Target: Phospholipid/glycerol acyltransferase domain-containing protein, from bacteria.

Target sequence: MDVLFFRKINMKKIIGKYLLKLLGWKLKIHGDPKVLDRCILVVAPHTHNDEYLLGNFAFWQLGKPLKIIIKDAHTKAWYGGIVKALGGIGIDRSQRNDLVNFVANEFKKEDFALVITPEGTRSFVEKWRKGFYHMAMTAKVPIVLAAGDFKTKTIYLGYHLPYEKYSTMSYEEILDDFRNYFIAHEIHPKVKENWNPNFQ

Starting nanobody, numbered sequentially along the chain: EVQLVESGGGLVQPGGSLRLSCTASGMTNKPDVMGWYRQAPGNQRELAATINKKGFAVYADSVKGRFTISRDKNTVYLQMNSLKPEDTAVYYCHLIQVGKFFALLYYWGQGTQVTVSS

Predicted starting complex, target first:
């Protein structure tokens, strides 16, 4: 007889896999996927909302928890149970003012990948926001890249800098390493005009 | 062991042109990324241009439209046109190989001086 308690655990994996396949997307893991259990997940390029959707399907397929910070109004609304089920962590105004410590405390409670879009918008920017770096430094978790190549419809996950490495690098050196990753793998965003491959 | 041999630097008048070249040897595979960084006196090293093995190129804003990067096998070229005194720097050839576990392996040349005299 089948092991029935594993069916609920595997339902999201099956759904995530078929949704990615239906959309024509492939998942490629660069390195050890265990790093995705507990990390700051830097999603870039971020030129369209599709990247977050595809990231959720990829993490469903992997059976790993993915979370994003959102205004607590969404978690407290009538649809808030759905928002929380999709990884929304609600914050109020005071928690927004001390987001780095809030994030560090959440990592003390459980393991997850926290989505950060350092571009801050889906439009072209010259500079990335440093929040992901400060969050990672304080929580002492790996910084992991998640990139969607819209030309090949491939999600790249797992390229990372562990705490022991990035804690000895300048912020500029970290960004240069990421820029070189995007160039080496020729990452094509959905909206080319909105991506700055020479971000600062 | 990987070696990078640079050439083509020198002294040129403003508005002039130079072509830098850099050949990589000691590689078992085609380099994943090749490019040029530059460092002016008193400044930090900065990107000038990079290009991957499929020809996808990225330029610093300060050189767009004036510099053209290209590569042929293990050799990278930087055609520098409409040179300005601000382009005066040591230009370093740079190479990246994607290694095991997708680590980026960085290699650097010795540098070649480009001087644009006013």
């Amino acid at each position: 007889m089948d092991v029935l308690f594993f069916r609920k655990i595997n339902m999201k994996k099956i759904i995530g896999k078929y949704l990615l396949k239906l959309l024509g997307w492939k998942l490629k893991i660069h390195g050890d996927p265990k790093v995705l259990d507990r990390c700051i997940l830097v999603v870039a390029p971020h030129t369209h909302n599709d990247e977050y959707l595809l990231g959720n399907f990829a993490f469903w397929q992997l059976g790993k928890p993915l979370k994003i910070i959102i205004k607590d109004a969404h978690t407290k609304a009538w649809y808030g149970g759905i928002v929380k089920a999709l990884g929304g962590i609600g914050i109020d105004r005071s928690q927004r003012n001390d987001l780095v410590n809030f994030v560090a405390n959440e990592f003390k409670k459980e393991d997850f990948a926290l989505v950060i879009t350092p571009e801050g918008t889906r439009s072209f920017v010259e500079k990335w926001r440093k929040g992901f770096y400060h969050m990672a430094m304080t929580a002492k978790v790996p910084i992991v890249l998640a990139a969607g190549d819209f030309k090949t419809k491939t999600i790249y996950l797992g390229y990372h800098l562990p705490y022991e490495k990035y804690s000895t690098m300048s912020y500029e050196e970290i960004l240069d390493d990421f820029r070189n990753y995007f160039i080496a793998h020729e990452i094509h965003p959905k909206v080319k005009e909105n991506w700055n491959p020479n971000f600062q | 062991e990987v070696q990078l041999v640079e050439s083509g630097g020198g002294l040129v008048q403003p508005g002039g042109s130079l072509r830098l070249s850099c050949t990589a040897s000691g590689m078992t595979n085609k380099p994943d990324v090749m490019g040029w960084y530059r460092q002016a006196p008193g400044n930090q090293r900065e990107l000038a241009a990079t290009i991957n093995k499929k020809g996808f190129a990225v330029y610093a804003d300060s050189v767009k439209g004036r510099f053209t990067i290209s590569r042929d096998k293990n050799t990278v070229y930087l055609q520098m046109n409409s040179l300005k005194p601000e382009d005066t720097a040591v230009y370093y050839c740079h190479l990246i190989q994607v290694g095991k576990f997708f680590a980026l392996l960085y290699y650097w040349g010795q540098g070649t001086q480009v001087t644009v005299s006013s």

All structures and binding changes here were predicted by a computational model, not measured.

## Candidate 1

N52T/F102S/Y106H came out ahead of the starting design in the prediction and became the template. In CDR2, T52 traded a hydrogen bond to the backbone of target I183 for one to E186. In CDR3, the small, polar S102 added a hydrogen bond to target H30, while H106 stayed against target N180 but lost tyrosine's bond to D177. The new hydroxyls may have helped, though neither was tested alone.

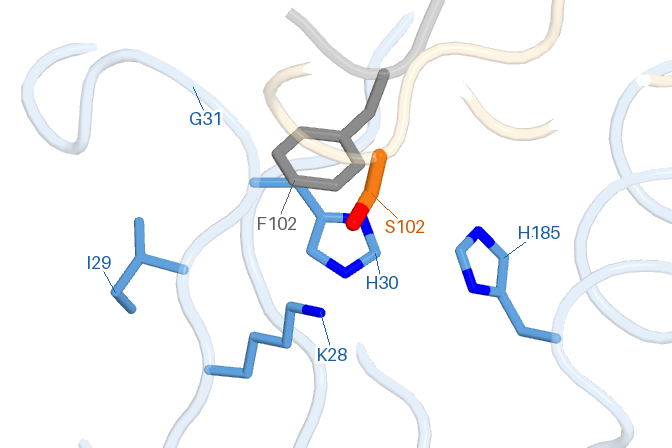
F102S near target H30 and G31, with the old side chain gray, the new one orange and target residues blue. Only one of the repeated predictions is pictured each time, with dashes for its possible hydrogen bonds; the discussion ignores those that don't recur across predictions.

## Candidate 2

K54F/L104Y ranked far lower than the template. No reliable complex emerged, so the cause was uncertain. Phenylalanine could not keep the salt bridge from CDR2's K54 to target E186, and tyrosine may have crowded the space that CDR3's L104 filled among target Y159, N180 and Y181.

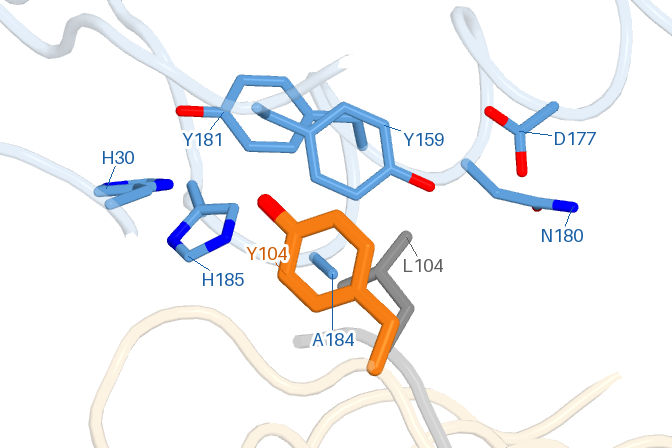
L104Y laid onto the template's pose, near target Y159, N180 and Y181.

## Candidate 3

The predicted effect of I96F/A103P was positive, and both CDR3 mutations entered the template. Where isoleucine had reached only target N180, the larger F96 ring also met Y181 and A184. P103 settled against target L161 and K165, whereas alanine had lacked a steady partner. The nanobody shifted and its K54 lost the salt bridge, a cost the broader packing plausibly outweighed.

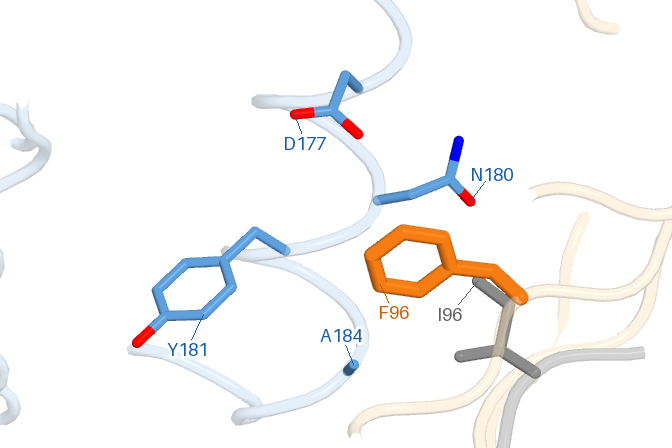
I96F beside target N180, Y181 and A184.

## Candidate 4

K100P/H106N was predicted to be very harmful. In the template's shifted pose, H106 hydrogen-bonded to target D177 and lay against N180, but the shorter asparagine only grazed N180. Position 100 had little contact either way, although proline may have distorted CDR3, where F96 lost target Y181.

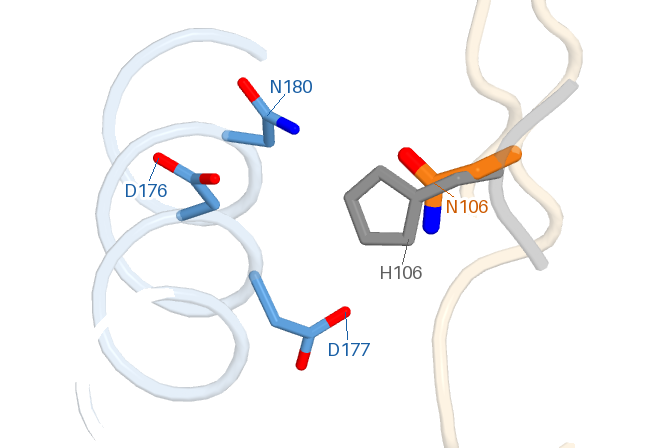
H106N near target D176, D177 and N180.

## Candidate 5

F56W/F101E/P103D came out behind in the prediction. W56 extended CDR2's contact from target E186 to H188, but in CDR3, position 101 lost its backbone hydrogen bond to target H30, and position 103 left target L161 and K165. A carboxylate was probably a poor substitute for proline's nonpolar ring.

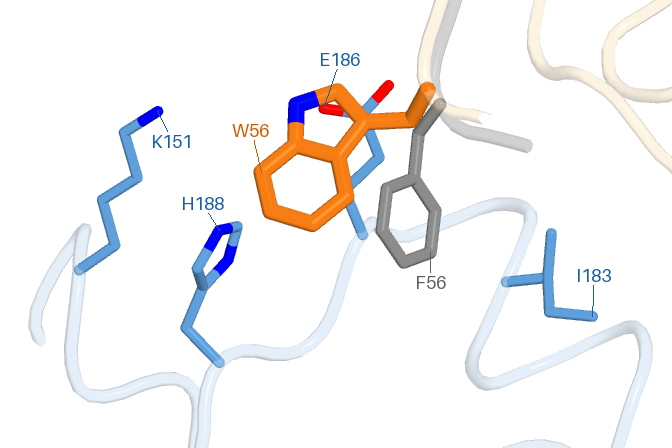
F56W beside target E186 and H188.

## Candidate 6

T50Y/Y59W, both in CDR2, ranked lower. Y50 touched target I183 just as threonine had, and W59 lost a marginal contact with target N198. The pose shifted, and framework Y37 lost its hydrogen bonds to target D176 and N180, suggesting that the added bulk displaced a useful anchor.

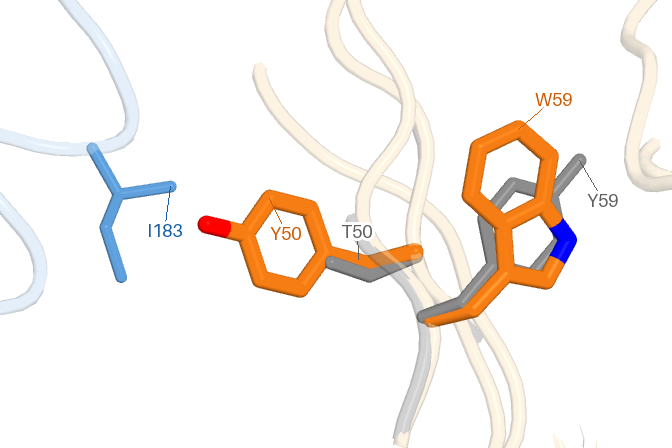
T50Y/Y59W with target I183, the old binder laid onto the new pose.

## Candidate 7

For T52S/F101Y/H106L, the predicted effect was strongly negative. S52 preserved the hydrogen bond to target E186 but packed less, and Y101 disengaged from target H30. Leucine could not replace histidine's bond to target D177, a loss shared with candidate 4 that may have contributed to both results.

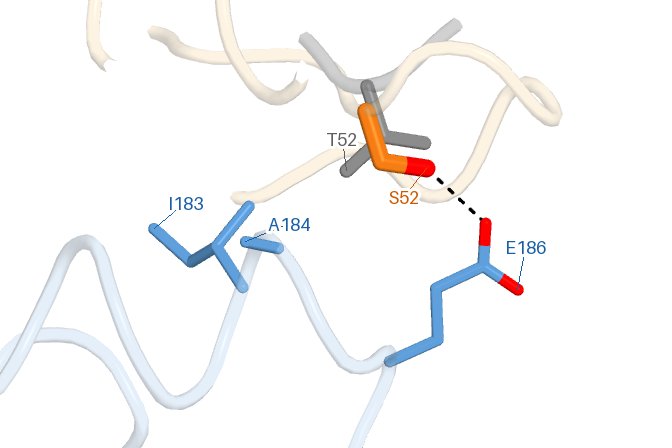
T52S near target I183, A184 and E186.

## Candidate 8

V33F/T52P/H106R came out far behind in the prediction, and the model could not place it with confidence. CDR1's V33 had fitted against target I183 and A184, possibly too snugly for a ring. Proline also removed the T52 hydroxyl that bonded to target E186, and arginine's charge did not guarantee a fit at target D177.

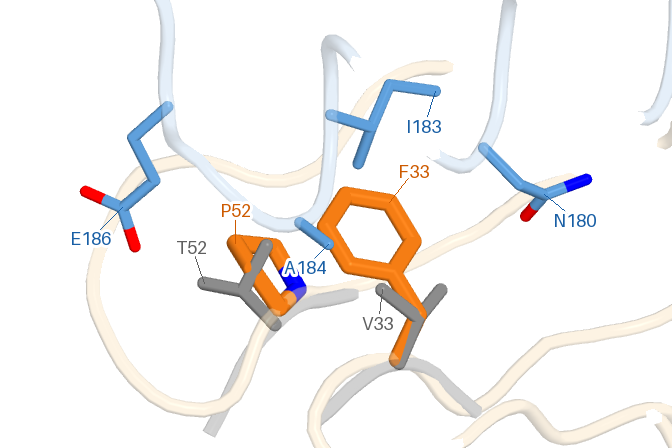
V33F/T52P laid onto the template's pose, near target I183, A184 and E186.

## Candidate 9

D32N/F96W/F101V ranked much lower. W96 kept phenylalanine's partners, reached target Y159 and hydrogen-bonded to D177, while position 32 in CDR1 remained peripheral. However, V101 lost the backbone bond to target H30, and P103 lost target K165. The larger ring may have gained contacts at the expense of the rest of CDR3.

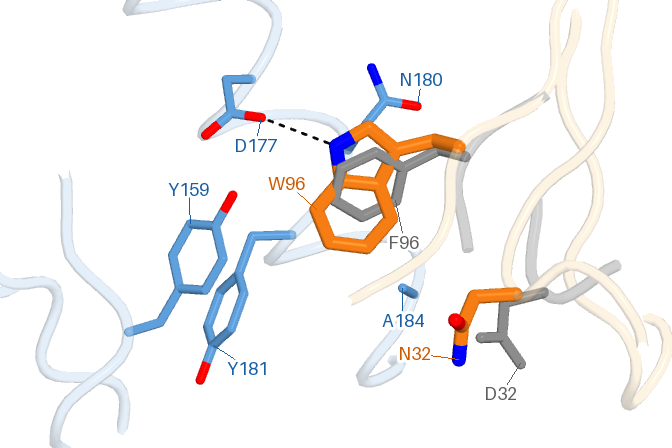
F96W/D32N with target Y159, D177, Y181 and A184.

## Candidate 10

V58Q/F101Y/L104F was predicted to be highly harmful. In CDR2, polar Q58 only brushed target I183 and P197, a nonpolar patch that valine had covered. F104 found target L161 and D177, but CDR3 gave up backbone hydrogen bonds from position 104 to target Y159 and from 101 to target H30. The new packing apparently could not compensate.

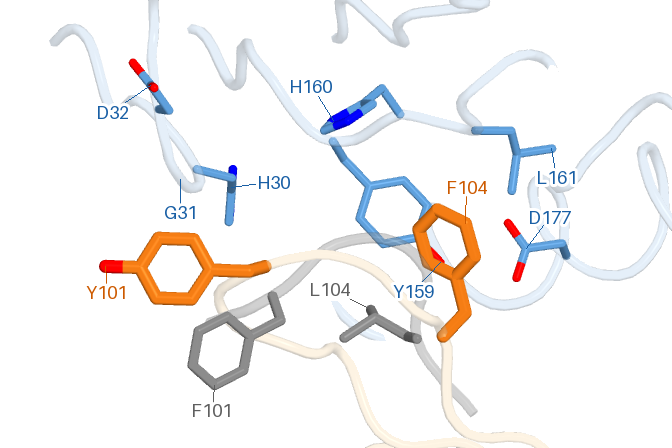
L104F/F101Y near target H30, G31, Y159 and L161.

## Candidate 11

V33M/G99T was predicted to be harmless, ranking about level with the template, and was not kept. Flexible M33 added target N180 to valine's contacts, while position 99 still only skimmed target H30. CDR2 lost packing against target E186 and P197, perhaps cancelling any gain.

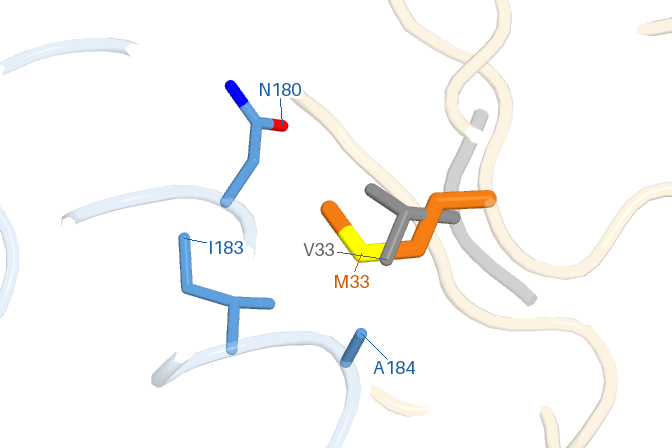
V33M beside target N180, I183 and A184.

## Candidate 12

With V58F/F96Y/L104I, the design fell far behind in the prediction. Y96 retained phenylalanine's partners, but its hydroxyl added no bond. F58 lost target P197, and I104 lost both target H30 and the backbone bond to Y159. Isoleucine branches close to the main chain, which may have hindered that pairing.

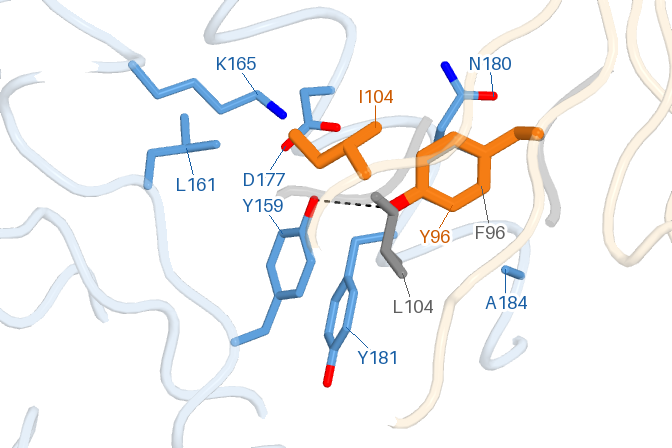
F96Y/L104I near target Y159, N180 and Y181.

## Candidate 13

T52E/V98G had a strongly negative predicted effect, with no dependable pose to inspect. Glutamate at 52 would probably have repelled target E186, threonine's hydrogen-bond partner. Glycine removed the side chain that had rested on target H185 and may have loosened CDR3.

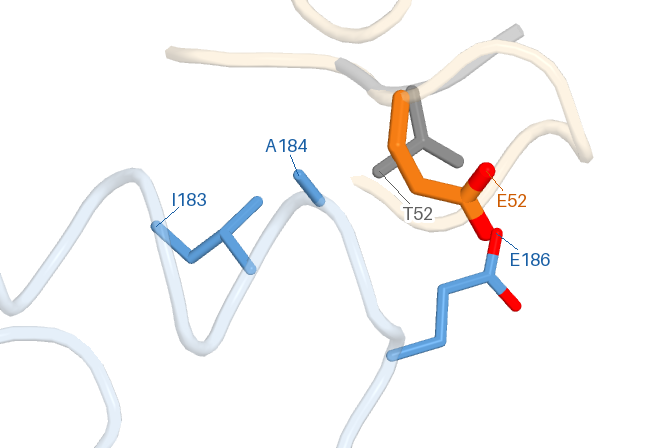
T52E laid onto the template's pose, near target I183 and E186.

## Candidate 14

S102G/P103M/L104I ranked far below the template, and its placement was uncertain. This CDR3 stretch had hydrogen-bonded to the target strand at Y159 and H160 and lain against L161 and K165. Losing both serine's hydroxyl and proline's rigidity plausibly undermined that fit.

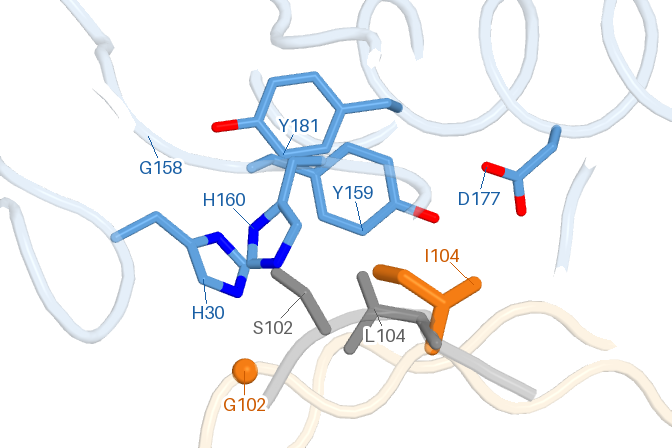
L104I/S102G near target H30, Y159 and H160.

## Candidate 15

P31L/L104S was predicted to be helpful and became the template. In CDR1, L31 reached target A184 and H185, where proline had made no lasting contact. S104 gave up target H30 but kept the packing and backbone bond with Y159, suggesting that this bond mattered more than bulk. Binder V98 moved from target H185 to Y181, and F101's backbone bond to target H30 proved dispensable here.

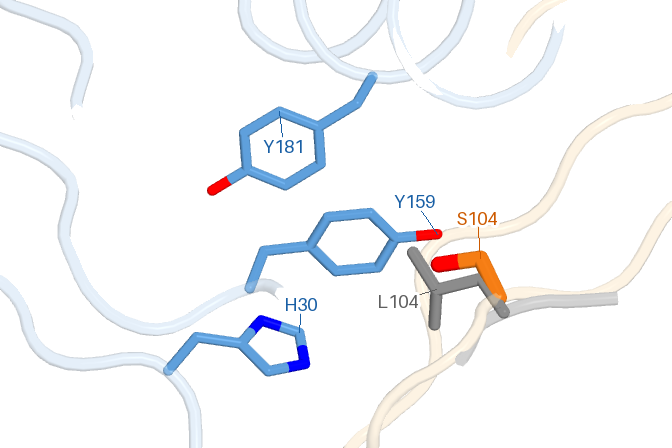
L104S beside target H30, Y159 and Y181.

## Candidate 16

D32F/V33W/K54R came out far behind the new template in the prediction and gave no trustworthy complex. D32 had scarcely reached target A184, and arginine kept K54's positive charge. Crowding by W33, where valine had met target N180, I183 and A184, was a plausible cause, consistent with candidate 8.

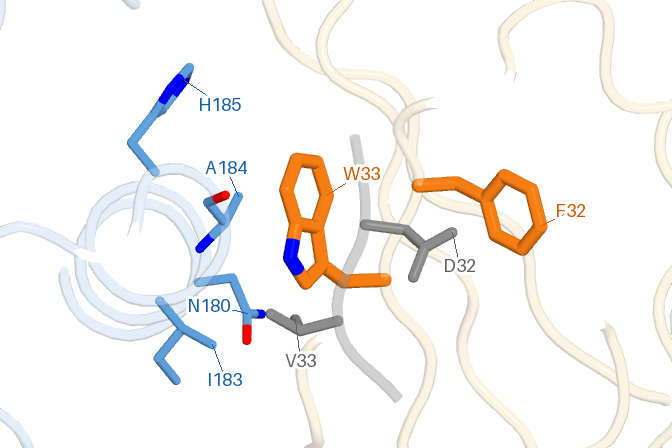
V33W/D32F laid onto the template's pose, near target N180, I183 and A184.

## What the predictions favored

Candidate 15 was the best design. Carrying P31L/N52T/I96F/F102S/A103P/L104S/Y106H, it ranked far higher than the start and had a confidently predicted interface.

Final sequence: EVQLVESGGGLVQPGGSLRLSCTASGMTNKLDVMGWYRQAPGNQRELAATITKKGFAVYADSVKGRFTISRDKNTVYLQMNSLKPEDTAVYYCHLFQVGKFSPSLHYWGQGTQVTVSS

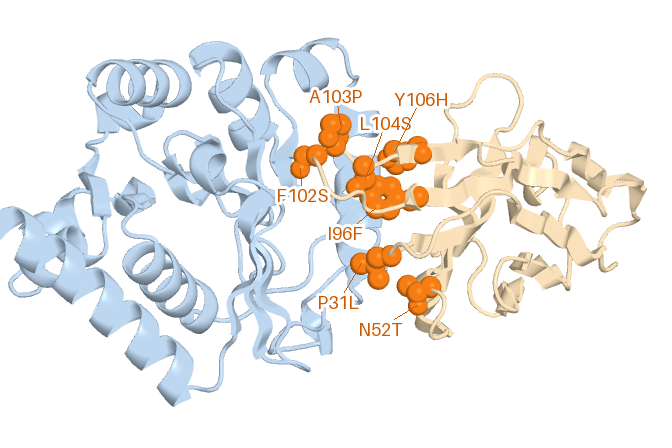
The final complex, with the target pale blue, the binder pale orange and side chains that differ from the start as orange spheres.

The predictions favored nonpolar packing along the target helix from N180 to H185, supplied by binder L31, V33, V58, F96 and V98. Polar anchors flanked it: binder Y37 bonded to target D176 and N180, H106 to target D177, and T52 to target E186. The target's Y159–L161 strand suited compact S102 and S104 around a rigid P103, while the binder backbone at G99 and K100 held target H30.

Designs fared worse with aromatics at binder position 33, acids at 52 or 103, aromatics or isoleucine at 104, or the replacements tried for F96 and H106. These mutations always came with others, so each warning remained an inference. Overall, the predictions favored added packing that left the bonds to target Y159, D176 and D177 intact.